# Tuning a nanobody against a cold shock domain-containing protein

The target is a cold shock domain-containing protein from the Terrabacteria group.

Target sequence: MAAAIDDGKITKIKGSDRQTGTVLWYSSARGFGFITSQSGPDVFVHRRAIVDGSILQEGQIVDYVEVAGQKGPQADEVRVRTP

Starting nanobody sequence: QVQLVESGGGLVQAGDSLRLSCAASGRTSSTAAYAWFRQAPGKEREFVAAILLRARFTYYADSVRGRFTISKDNAKNTVNLRMNSLKSEDTAIYYCAANLRKNYKEFFEPEGYNYWGQGTQVTVSS

The predicted pose of the binder on its target:
């Protein structure tokens, strides 16, 4: 319920349904990888969930929404965080 | 220090189902993934399916997706492969493998697995 503060950075009004995580591994050839979660198991990411056109690389910091998938938690709306 | 023993192989007809089991014993608590691989005569060992325990994720080779199911029975400490709609192309020795490392890039290649079972033969006749 806190309002977003916009000083050149975009944040969600209700705090985060988004998490920050680190890319553990990603294969562009296979089209998927895994990223860390702040509070649970590692999270699967499919290339179609990467919305900023990035090709993920090990060690990159991303933000994403964790959603439930048939085969376990998945990342959606994945964006690479630029320092 | 993980021992793996496969069972459930045999001769079946095309279209049949078969269930393979892999009994895991020893120091299994640190296992990051289990997988099934298969090897047909004259071919290299190929990936079939994996279950990644930390991510609670299963993955399948394209050739078996929709027909095969990998699962883990924690009570029996077994990794199972249910194989439906079997084809002659599924004929192979099926191997269970375990990976204790957390390196995800190694879960889909034979080189990423340190512990292997002896294999169980599956033969699918037309």

Every structure and binding effect described here is computed rather than measured.

## Trial 1

Arg54Asn, Arg56Tyr and Tyr59Gln, all in the binder's CDR2, are predicted to impair binding relative to the starting design, the first parent sequence. In the parent, Arg54 forms a salt bridge with target Asp42, Arg56 rests against target Pro41, and Tyr59 against target Phe32. The variant cannot be placed reliably, so its contacts are unknown. Losing a charge pair and an aromatic contact could both contribute.

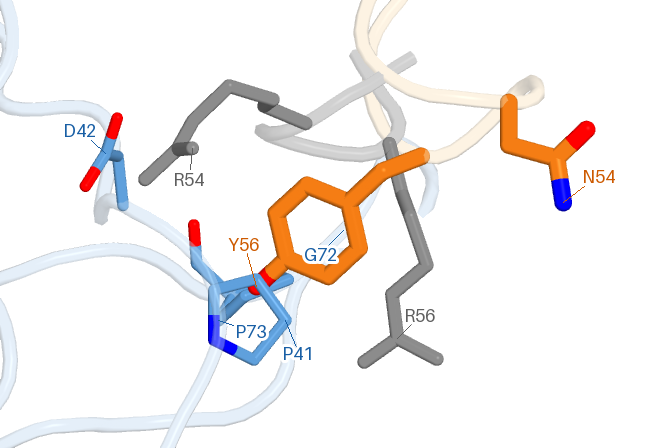
Arg56Tyr and Arg54Asn are laid onto the parent's pose near target Pro41, Asp42, Gly72 and Pro73, with old side chains gray, new ones orange and target residues blue. Dashes in these pictures mark polar contacts in a single prediction; the text counts only contacts that most of the models share.

## Trial 2

With Phe108Asp and Asn114Asp in CDR3, computed binding goes up. Phe108 lies against target Trp25, Arg30 and Phe32, whereas Asp108 forms a salt bridge with that arginine. Binder Asn103 also gains contact with target Trp25. Position 114 has no steady contact before or after, so charge pairing at 108 is the likelier explanation, though it is not tested alone. Both changes enter the parent sequence.

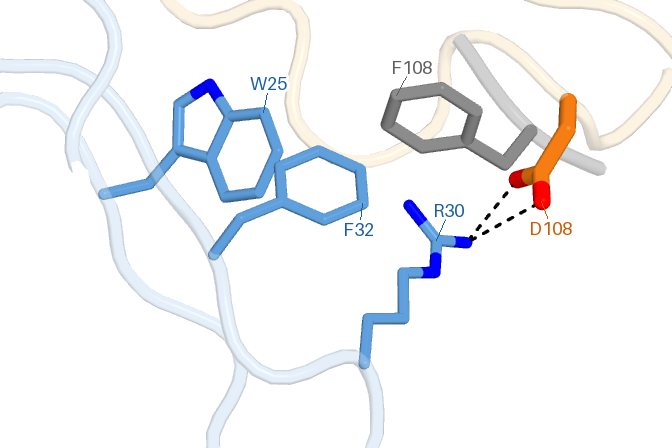
Phe108Asp is shown with target Trp25, Arg30 and Phe32.

## Trial 3

The CDR3 combination Lys105Glu, Phe107Met and Asp108Ser is far inferior by the score. In the parent sequence, Lys105 touches target Trp25 and makes a backbone hydrogen bond to target Arg30, Phe107 meets target Trp25 and Phe32, and Asp108 pairs with target Arg30. No dependable pose emerges for the variant. Serine cannot keep the salt bridge and methionine lacks a ring, but the three effects cannot be separated. The parent stays.

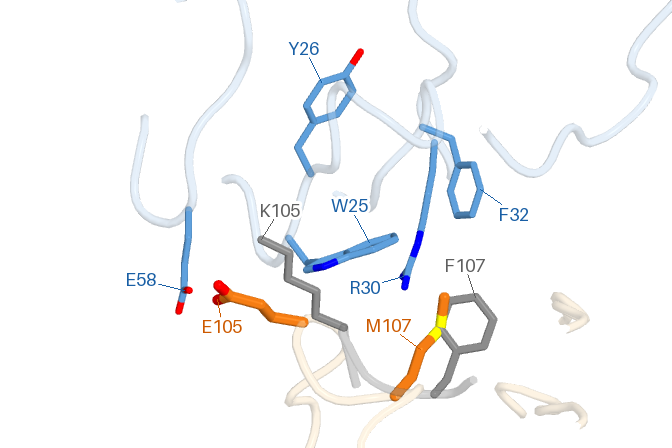
Lys105Glu and Phe107Met appear with target Trp25, Tyr26, Arg30, Phe32 and Glu58.

## Trial 4

Arg54Trp and Ala55Lys in CDR2 are predicted to impair binding severely and are dropped. Arg54 holds target Asp42 through both a salt bridge and a hydrogen bond between backbones, while Ala55 sits against target Phe34. The variant's placement is uncertain. Tryptophan removes the charge at 54, and a long, charged lysine may fit poorly where a methyl group meets an aromatic ring.

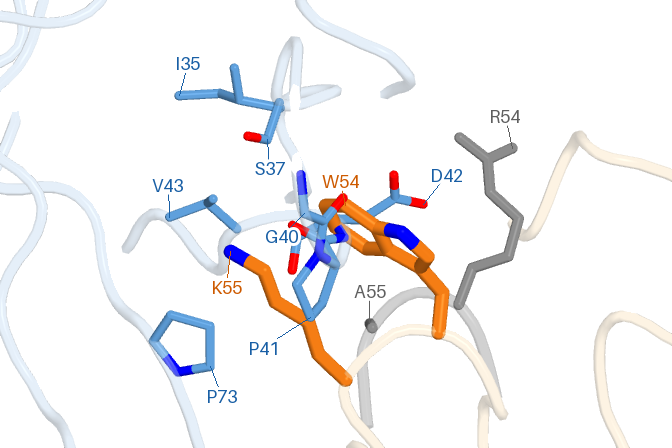
Arg54Trp and Ala55Lys are overlaid on the parent's pose near target Ile35, Pro41, Asp42 and Val43.

## Trial 5

When CDR2 receives Phe57Glu and Tyr59Phe, computed binding goes down sharply. Phe57 lies against target Phe34, Phe44 and Lys71, and Tyr59 against target Phe32. The new contacts cannot be modelled with confidence. Tyr59Phe only removes a hydroxyl, whereas Phe57Glu brings a charge that is costly to bury to an aromatic patch, making it the stronger suspect. Neither is kept.

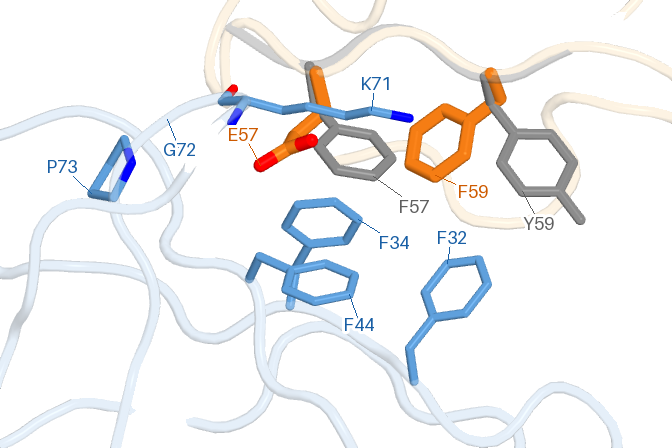
Phe57Glu and Tyr59Phe are laid onto the parent's pose beside target Phe32, Phe34, Phe44 and Lys71.

## Trial 6

Pairing Phe57Glu in CDR2 with Lys105Glu in CDR3 gives a variant far inferior by the score, and the parent sequence stands. The changes remove the ring that meets target Phe34, Phe44 and Lys71 and the lysine that lies along target Trp25, leaving no trustworthy pose. Phe57Glu has now fared badly with different partners, which suggests that position 57 needs a hydrophobic group.

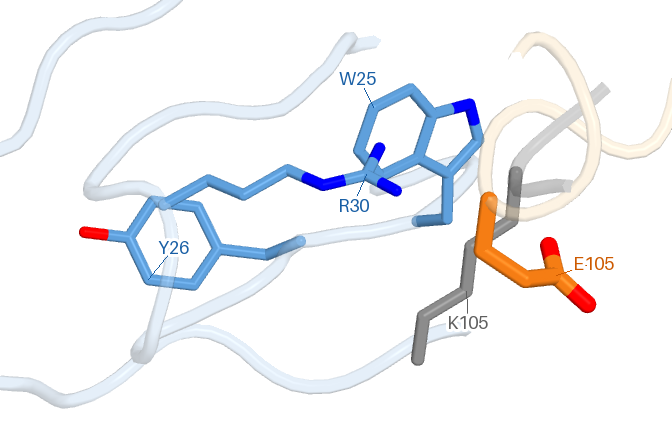
Lys105Glu is overlaid on the parent's pose with target Trp25, Tyr26 and Arg30.

## Trial 7

Ala55Leu in CDR2 and Tyr104Met in CDR3 are predicted to impair binding and are set aside. Ala55 touches target Phe34, while Tyr104 nestles against target Leu24, Trp25 and Phe34 and hydrogen-bonds to target Asp42. The variant's pose is unresolved. Methionine is hydrophobic but offers neither tyrosine's flat ring nor its hydroxyl, and leucine may crowd the space that alanine occupies.

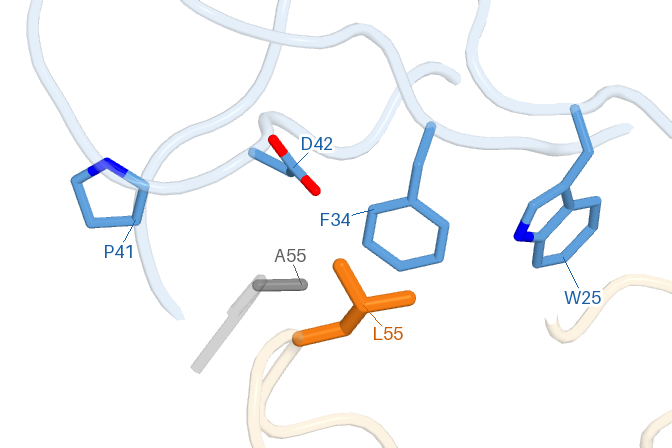
Ala55Leu is shown with target Trp25, Phe34, Pro41 and Asp42.

## Trial 8

With Tyr59Asn in CDR2 and Lys105Trp in CDR3, computed binding goes down steeply, so the parent sequence is unchanged. Tyr59 contacts target Phe32 and Lys105 contacts target Trp25, but their replacements cannot be located reliably. As in trial 1, a polar amide replaces the ring at 59, hinting that the ring matters. Tryptophan's bulk at 105 could also be responsible.

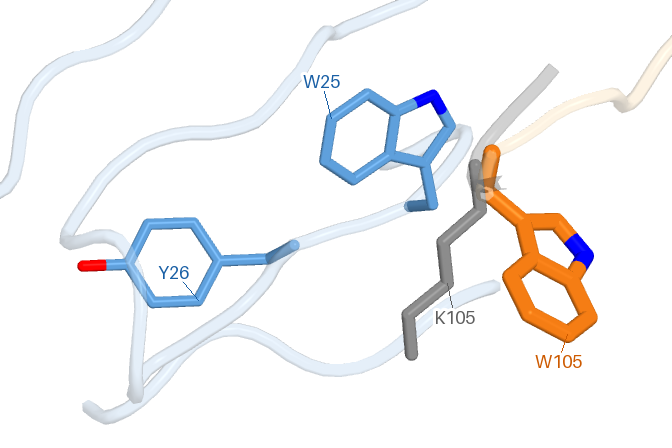
Lys105Trp is laid onto the parent's pose beside target Trp25 and Tyr26.

## Trial 9

Ala32Glu in CDR1 and Lys102Arg in CDR3 make the design superior by the score, and both are carried forward. Lys102 only grazes target Leu24, whereas Arg102 settles against it and forms a salt bridge with target Asp42. Binder position 32 has no steady contact in either form.

The pose also shifts. Binder Tyr104 gains packing against target Asp42, binder Arg54 loses its salt bridge to that residue, and binder Asn103 and Phe107 leave target Trp25. Arginine's longer reach and broad guanidinium group plausibly let position 102 serve both a hydrophobic and an acidic neighbor, although Glu32 may help indirectly.

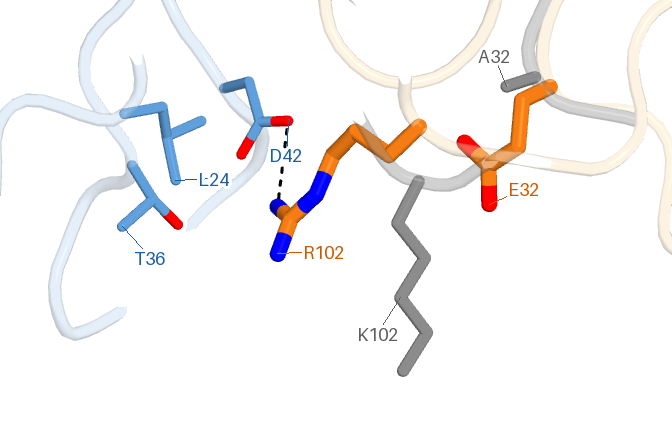
Lys102Arg and Ala32Glu are shown with target Leu24, Thr36 and Asp42, with the old binder laid onto the new pose.

## Trial 10

Phe57Gly in CDR2, with Arg102Met and Tyr104Leu in CDR3, is predicted to impair binding greatly. In the parent sequence, Phe57 covers target Phe34 and Phe44, Arg102 pairs with target Asp42, and Tyr104 spans target Leu24, Trp25, Phe34 and Asp42. The variant has no convincing pose. It gives up rings, a charge and a hydroxyl together, so no single loss can be blamed. The parent is retained.

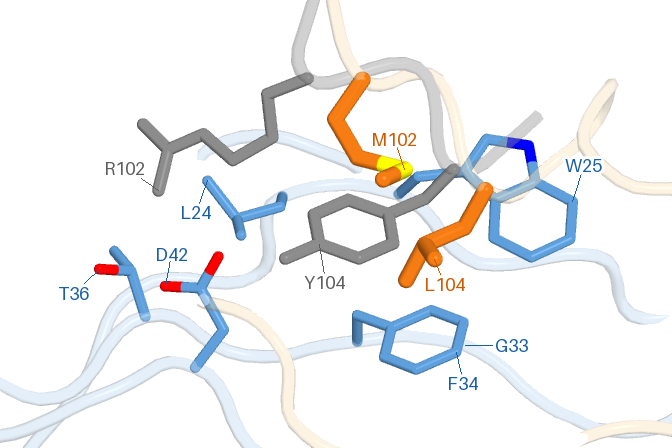
Tyr104Leu and Arg102Met are overlaid on the parent's pose near target Leu24, Trp25, Phe34 and Asp42.

## Trial 11

With Tyr59Phe in CDR2 and Asn99Val and Lys105Glu in CDR3, computed binding goes up sharply, and all three join the parent sequence. Tyr59 contacts target Phe32 alone, but Phe59 reaches target Ile5, Phe32, Phe34 and Phe44. Binder Phe57 trades target Phe34 for Gly72. Glu105 touches target Trp25 as lysine does, and position 99 still has no steady contact.

Shedding the hydroxyl probably lets the ring at 59 enter a hydrophobic cluster without burying a polar group. Tyr59Phe and Lys105Glu both occur in earlier rejected variants, so their partners there, or the different parent, probably account for those results.

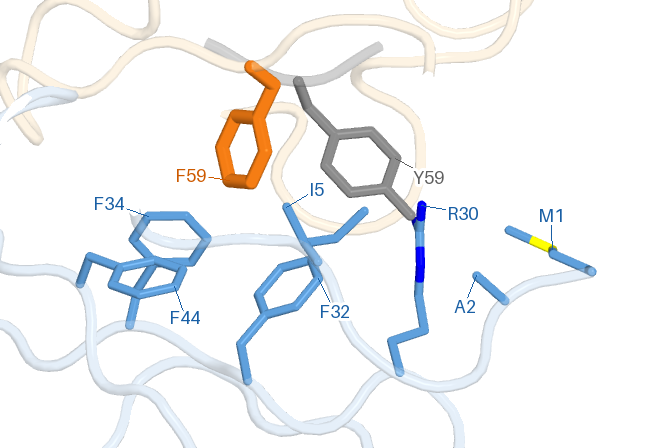
Tyr59Phe is shown with target Ile5, Arg30, Phe32, Phe34 and Phe44.

## Trial 12

The CDR2 pair Arg56Gln and Phe57Ile is far inferior by the score and is discarded. Arg56 now touches target Pro41 and Pro73 and forms a salt bridge with target Glu66; glutamine keeps only Pro41. Phe57 lies against target Phe44, Lys71, Gly72 and Pro73, whereas isoleucine meets target Phe34 and Lys71. Binder Thr58 also loses the hydrogen bond joining its backbone to that of target Lys71. Together, the charge and the flat ring appear to hold CDR2 against this stretch of the target.

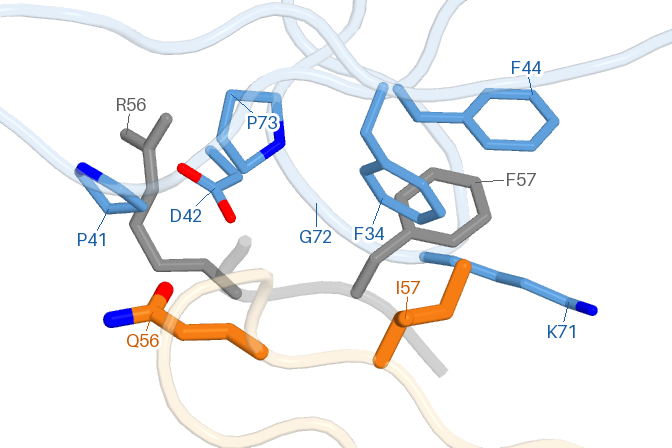
Phe57Ile and Arg56Gln appear with target Phe34, Pro41, Phe44, Lys71, Gly72 and Pro73.

## Trial 13

Arg54Leu, Thr58Tyr and Phe59Ile in CDR2 are predicted to impair binding strongly, and none is kept. Positions 54 and 58 retain their backbone-to-backbone hydrogen bonds with target Asp42 and Lys71, respectively. However, Leu54 loses the packing against Asp42, and Tyr58 lacks threonine's additional bond to the Lys71 backbone. Ile59 makes no steady contact, perhaps because a short, branched side chain cannot reach the cluster that phenylalanine fills. Binder framework Arg65 also ends up near the like charge of target Lys71. New contacts, from binder Phe57 to target Phe34 and binder Glu105 to target Arg30, evidently do not compensate.

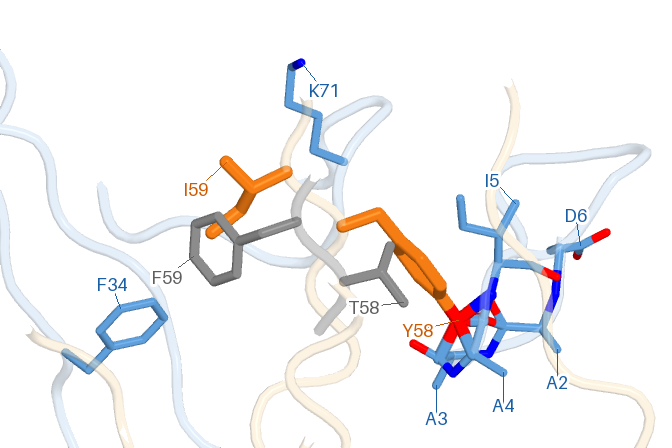
Thr58Tyr and Phe59Ile are shown with target Ile5, Asp6, Phe34 and Lys71.

## Trial 14

After Phe59Tyr in CDR2 and Phe107Gly in CDR3, computed binding goes down markedly, and the parent sequence remains. Phe59 contacts target Ile5, Phe32, Phe34 and Phe44, while Phe107 leans on target Arg30 and Phe32. The variant cannot be positioned with confidence. The restored hydroxyl may resist burial, and glycine both removes a ring and may loosen the loop.

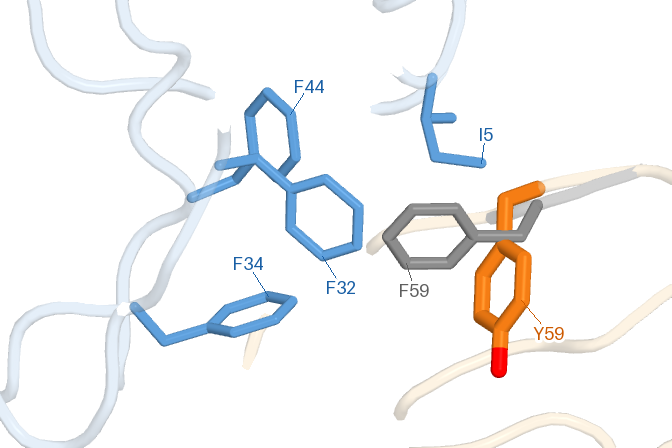
Phe59Tyr is laid onto the parent's pose among target Ile5, Phe32, Phe34 and Phe44.

## Trial 15

Thr31Ile and Glu32Tyr in CDR1, together with Asp108Ile in CDR3, are far inferior by the score and are not adopted. Neither CDR1 residue steadily touches the target in the parent sequence, while Asp108 pairs with target Arg30. No reliable pose is available for the variant. Loss of that salt bridge is the simplest explanation, though larger CDR1 side chains could have effects of their own.

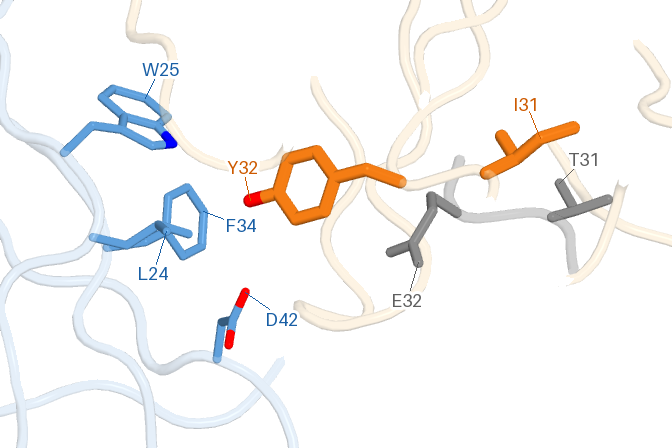
Glu32Tyr and Thr31Ile appear with target Leu24, Trp25, Phe34 and Asp42.

## Trial 16

Leu52Asn and Phe57Tyr in CDR2 are predicted to impair binding, leaving the parent sequence in place. Leu52 rests on target Phe34, but the polar Asn52 finds no steady partner. Tyr57 keeps phenylalanine's contacts with target Phe44, Lys71 and Gly72 while losing Pro73. Keeping a ring may explain why the setback is smaller than in the other trials that alter position 57.

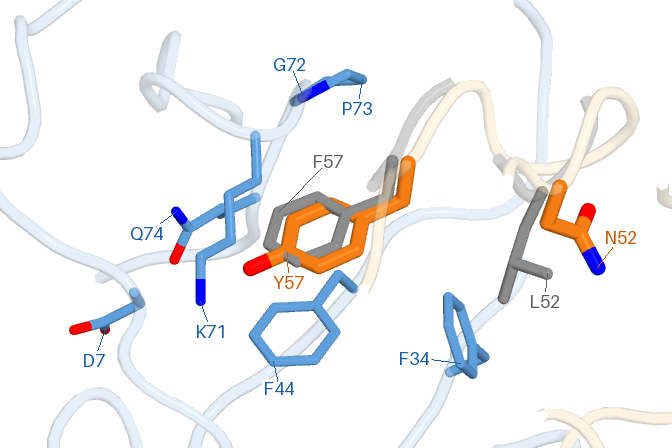
Phe57Tyr and Leu52Asn are shown with target Phe34, Phe44, Lys71, Gly72 and Pro73.

## Trial 17

With Glu32Leu in CDR1 and Phe59Tyr in CDR2, computed binding goes down steeply, and both are dropped. Binder position 32 has no steady contact either way. Tyr59 gives up the packing against target Ile5, Phe32, Phe34 and Phe44, and merely brushes target Arg30, Phe32 and Lys71. Binder Phe57 moves from target Gly72 back to Phe34, and binder Arg65 approaches the positive target Lys71. This largely reverses the rearrangement of trial 11, supporting the inference that the hydroxyl keeps the ring out of the cluster.

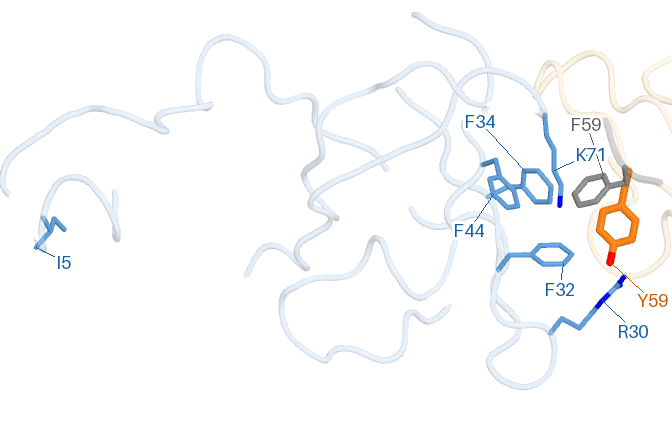
Phe59Tyr appears with target Ile5, Arg30, Phe32, Phe34, Phe44 and Lys71.

## Trial 18

A variant carrying Glu32Ser in CDR1, Phe59Tyr in CDR2 and Asp108Pro in CDR3 is far inferior by the score, so the parent sequence holds. Its pose is too uncertain to interpret. Glu32 has no steady contact to lose, but tyrosine again adds a hydroxyl to the ring that meets the target's hydrophobic cluster. Proline cannot form the salt bridge to target Arg30 and may also distort CDR3.

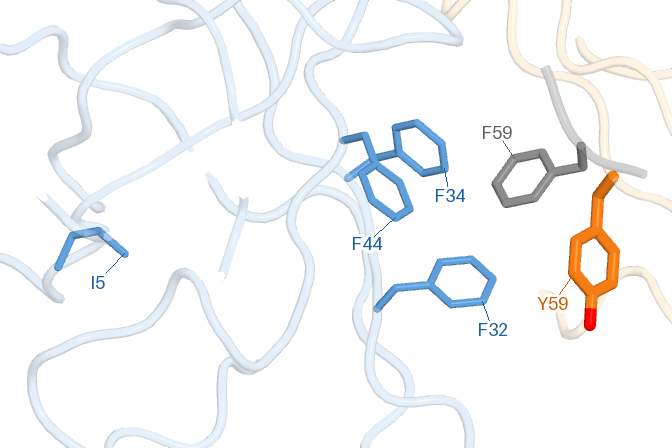
Phe59Tyr is shown with target Ile5, Phe32, Phe34 and Phe44.

## The final design

The best design comes from trial 11 and carries Ala32Glu, Tyr59Phe, Asn99Val, Lys102Arg, Lys105Glu, Phe108Asp and Asn114Asp. It is far superior to the start by the score, and its interface is predicted with confidence.

Final sequence: QVQLVESGGGLVQAGDSLRLSCAASGRTSSTEAYAWFRQAPGKEREFVAAILLRARFTFYADSVRGRFTISKDNAKNTVNLRMNSLKSEDTAIYYCAAVLRRNYEEFDEPEGYDYWGQGTQVTVSS

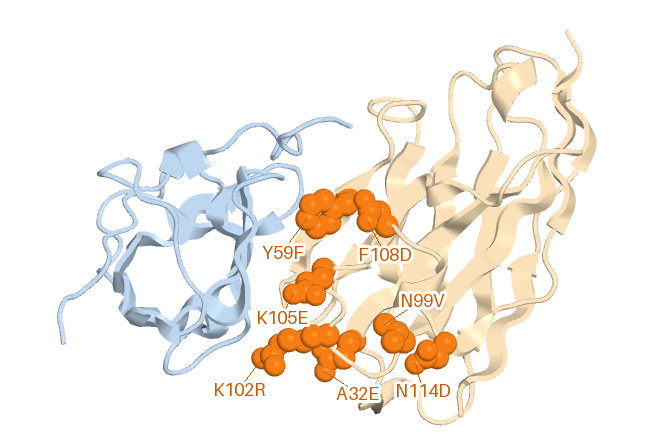
The final complex shows the target in pale blue and the binder in pale orange, with side chains that differ from the start as orange spheres.

## What this target wants from a binder

The predictions favor hydrophobic cover for the target's strand residues Trp25, Phe32, Phe34 and Phe44. In the binder's CDR2, that means phenylalanine at 57 and 59, supported by Leu52 and a small Ala55. In CDR3, Tyr104 combines a ring with a hydrogen bond, and Phe107 adds further packing.

Around this core, the models favor complementary charges: binder Arg102 with target Asp42, binder Asp108 with target Arg30, and binder Arg56 with target Glu66. The final model also pairs framework Arg65 with target Asp6, while binder Arg54 and Thr58 bond to the backbones of target Asp42 and Lys71. Binder position 105 contacts target Trp25 as either lysine or glutamate, and contacts explain no benefit from the changes at 32, 99 and 114.

Because every trial combines changes, each preference remains an inference. The predictions argue against a hydroxyl at binder position 59, non-aromatic residues at 57, 59, 104 or 107, added bulk at 55, and loss of the charges at 54, 56, 102 or 108.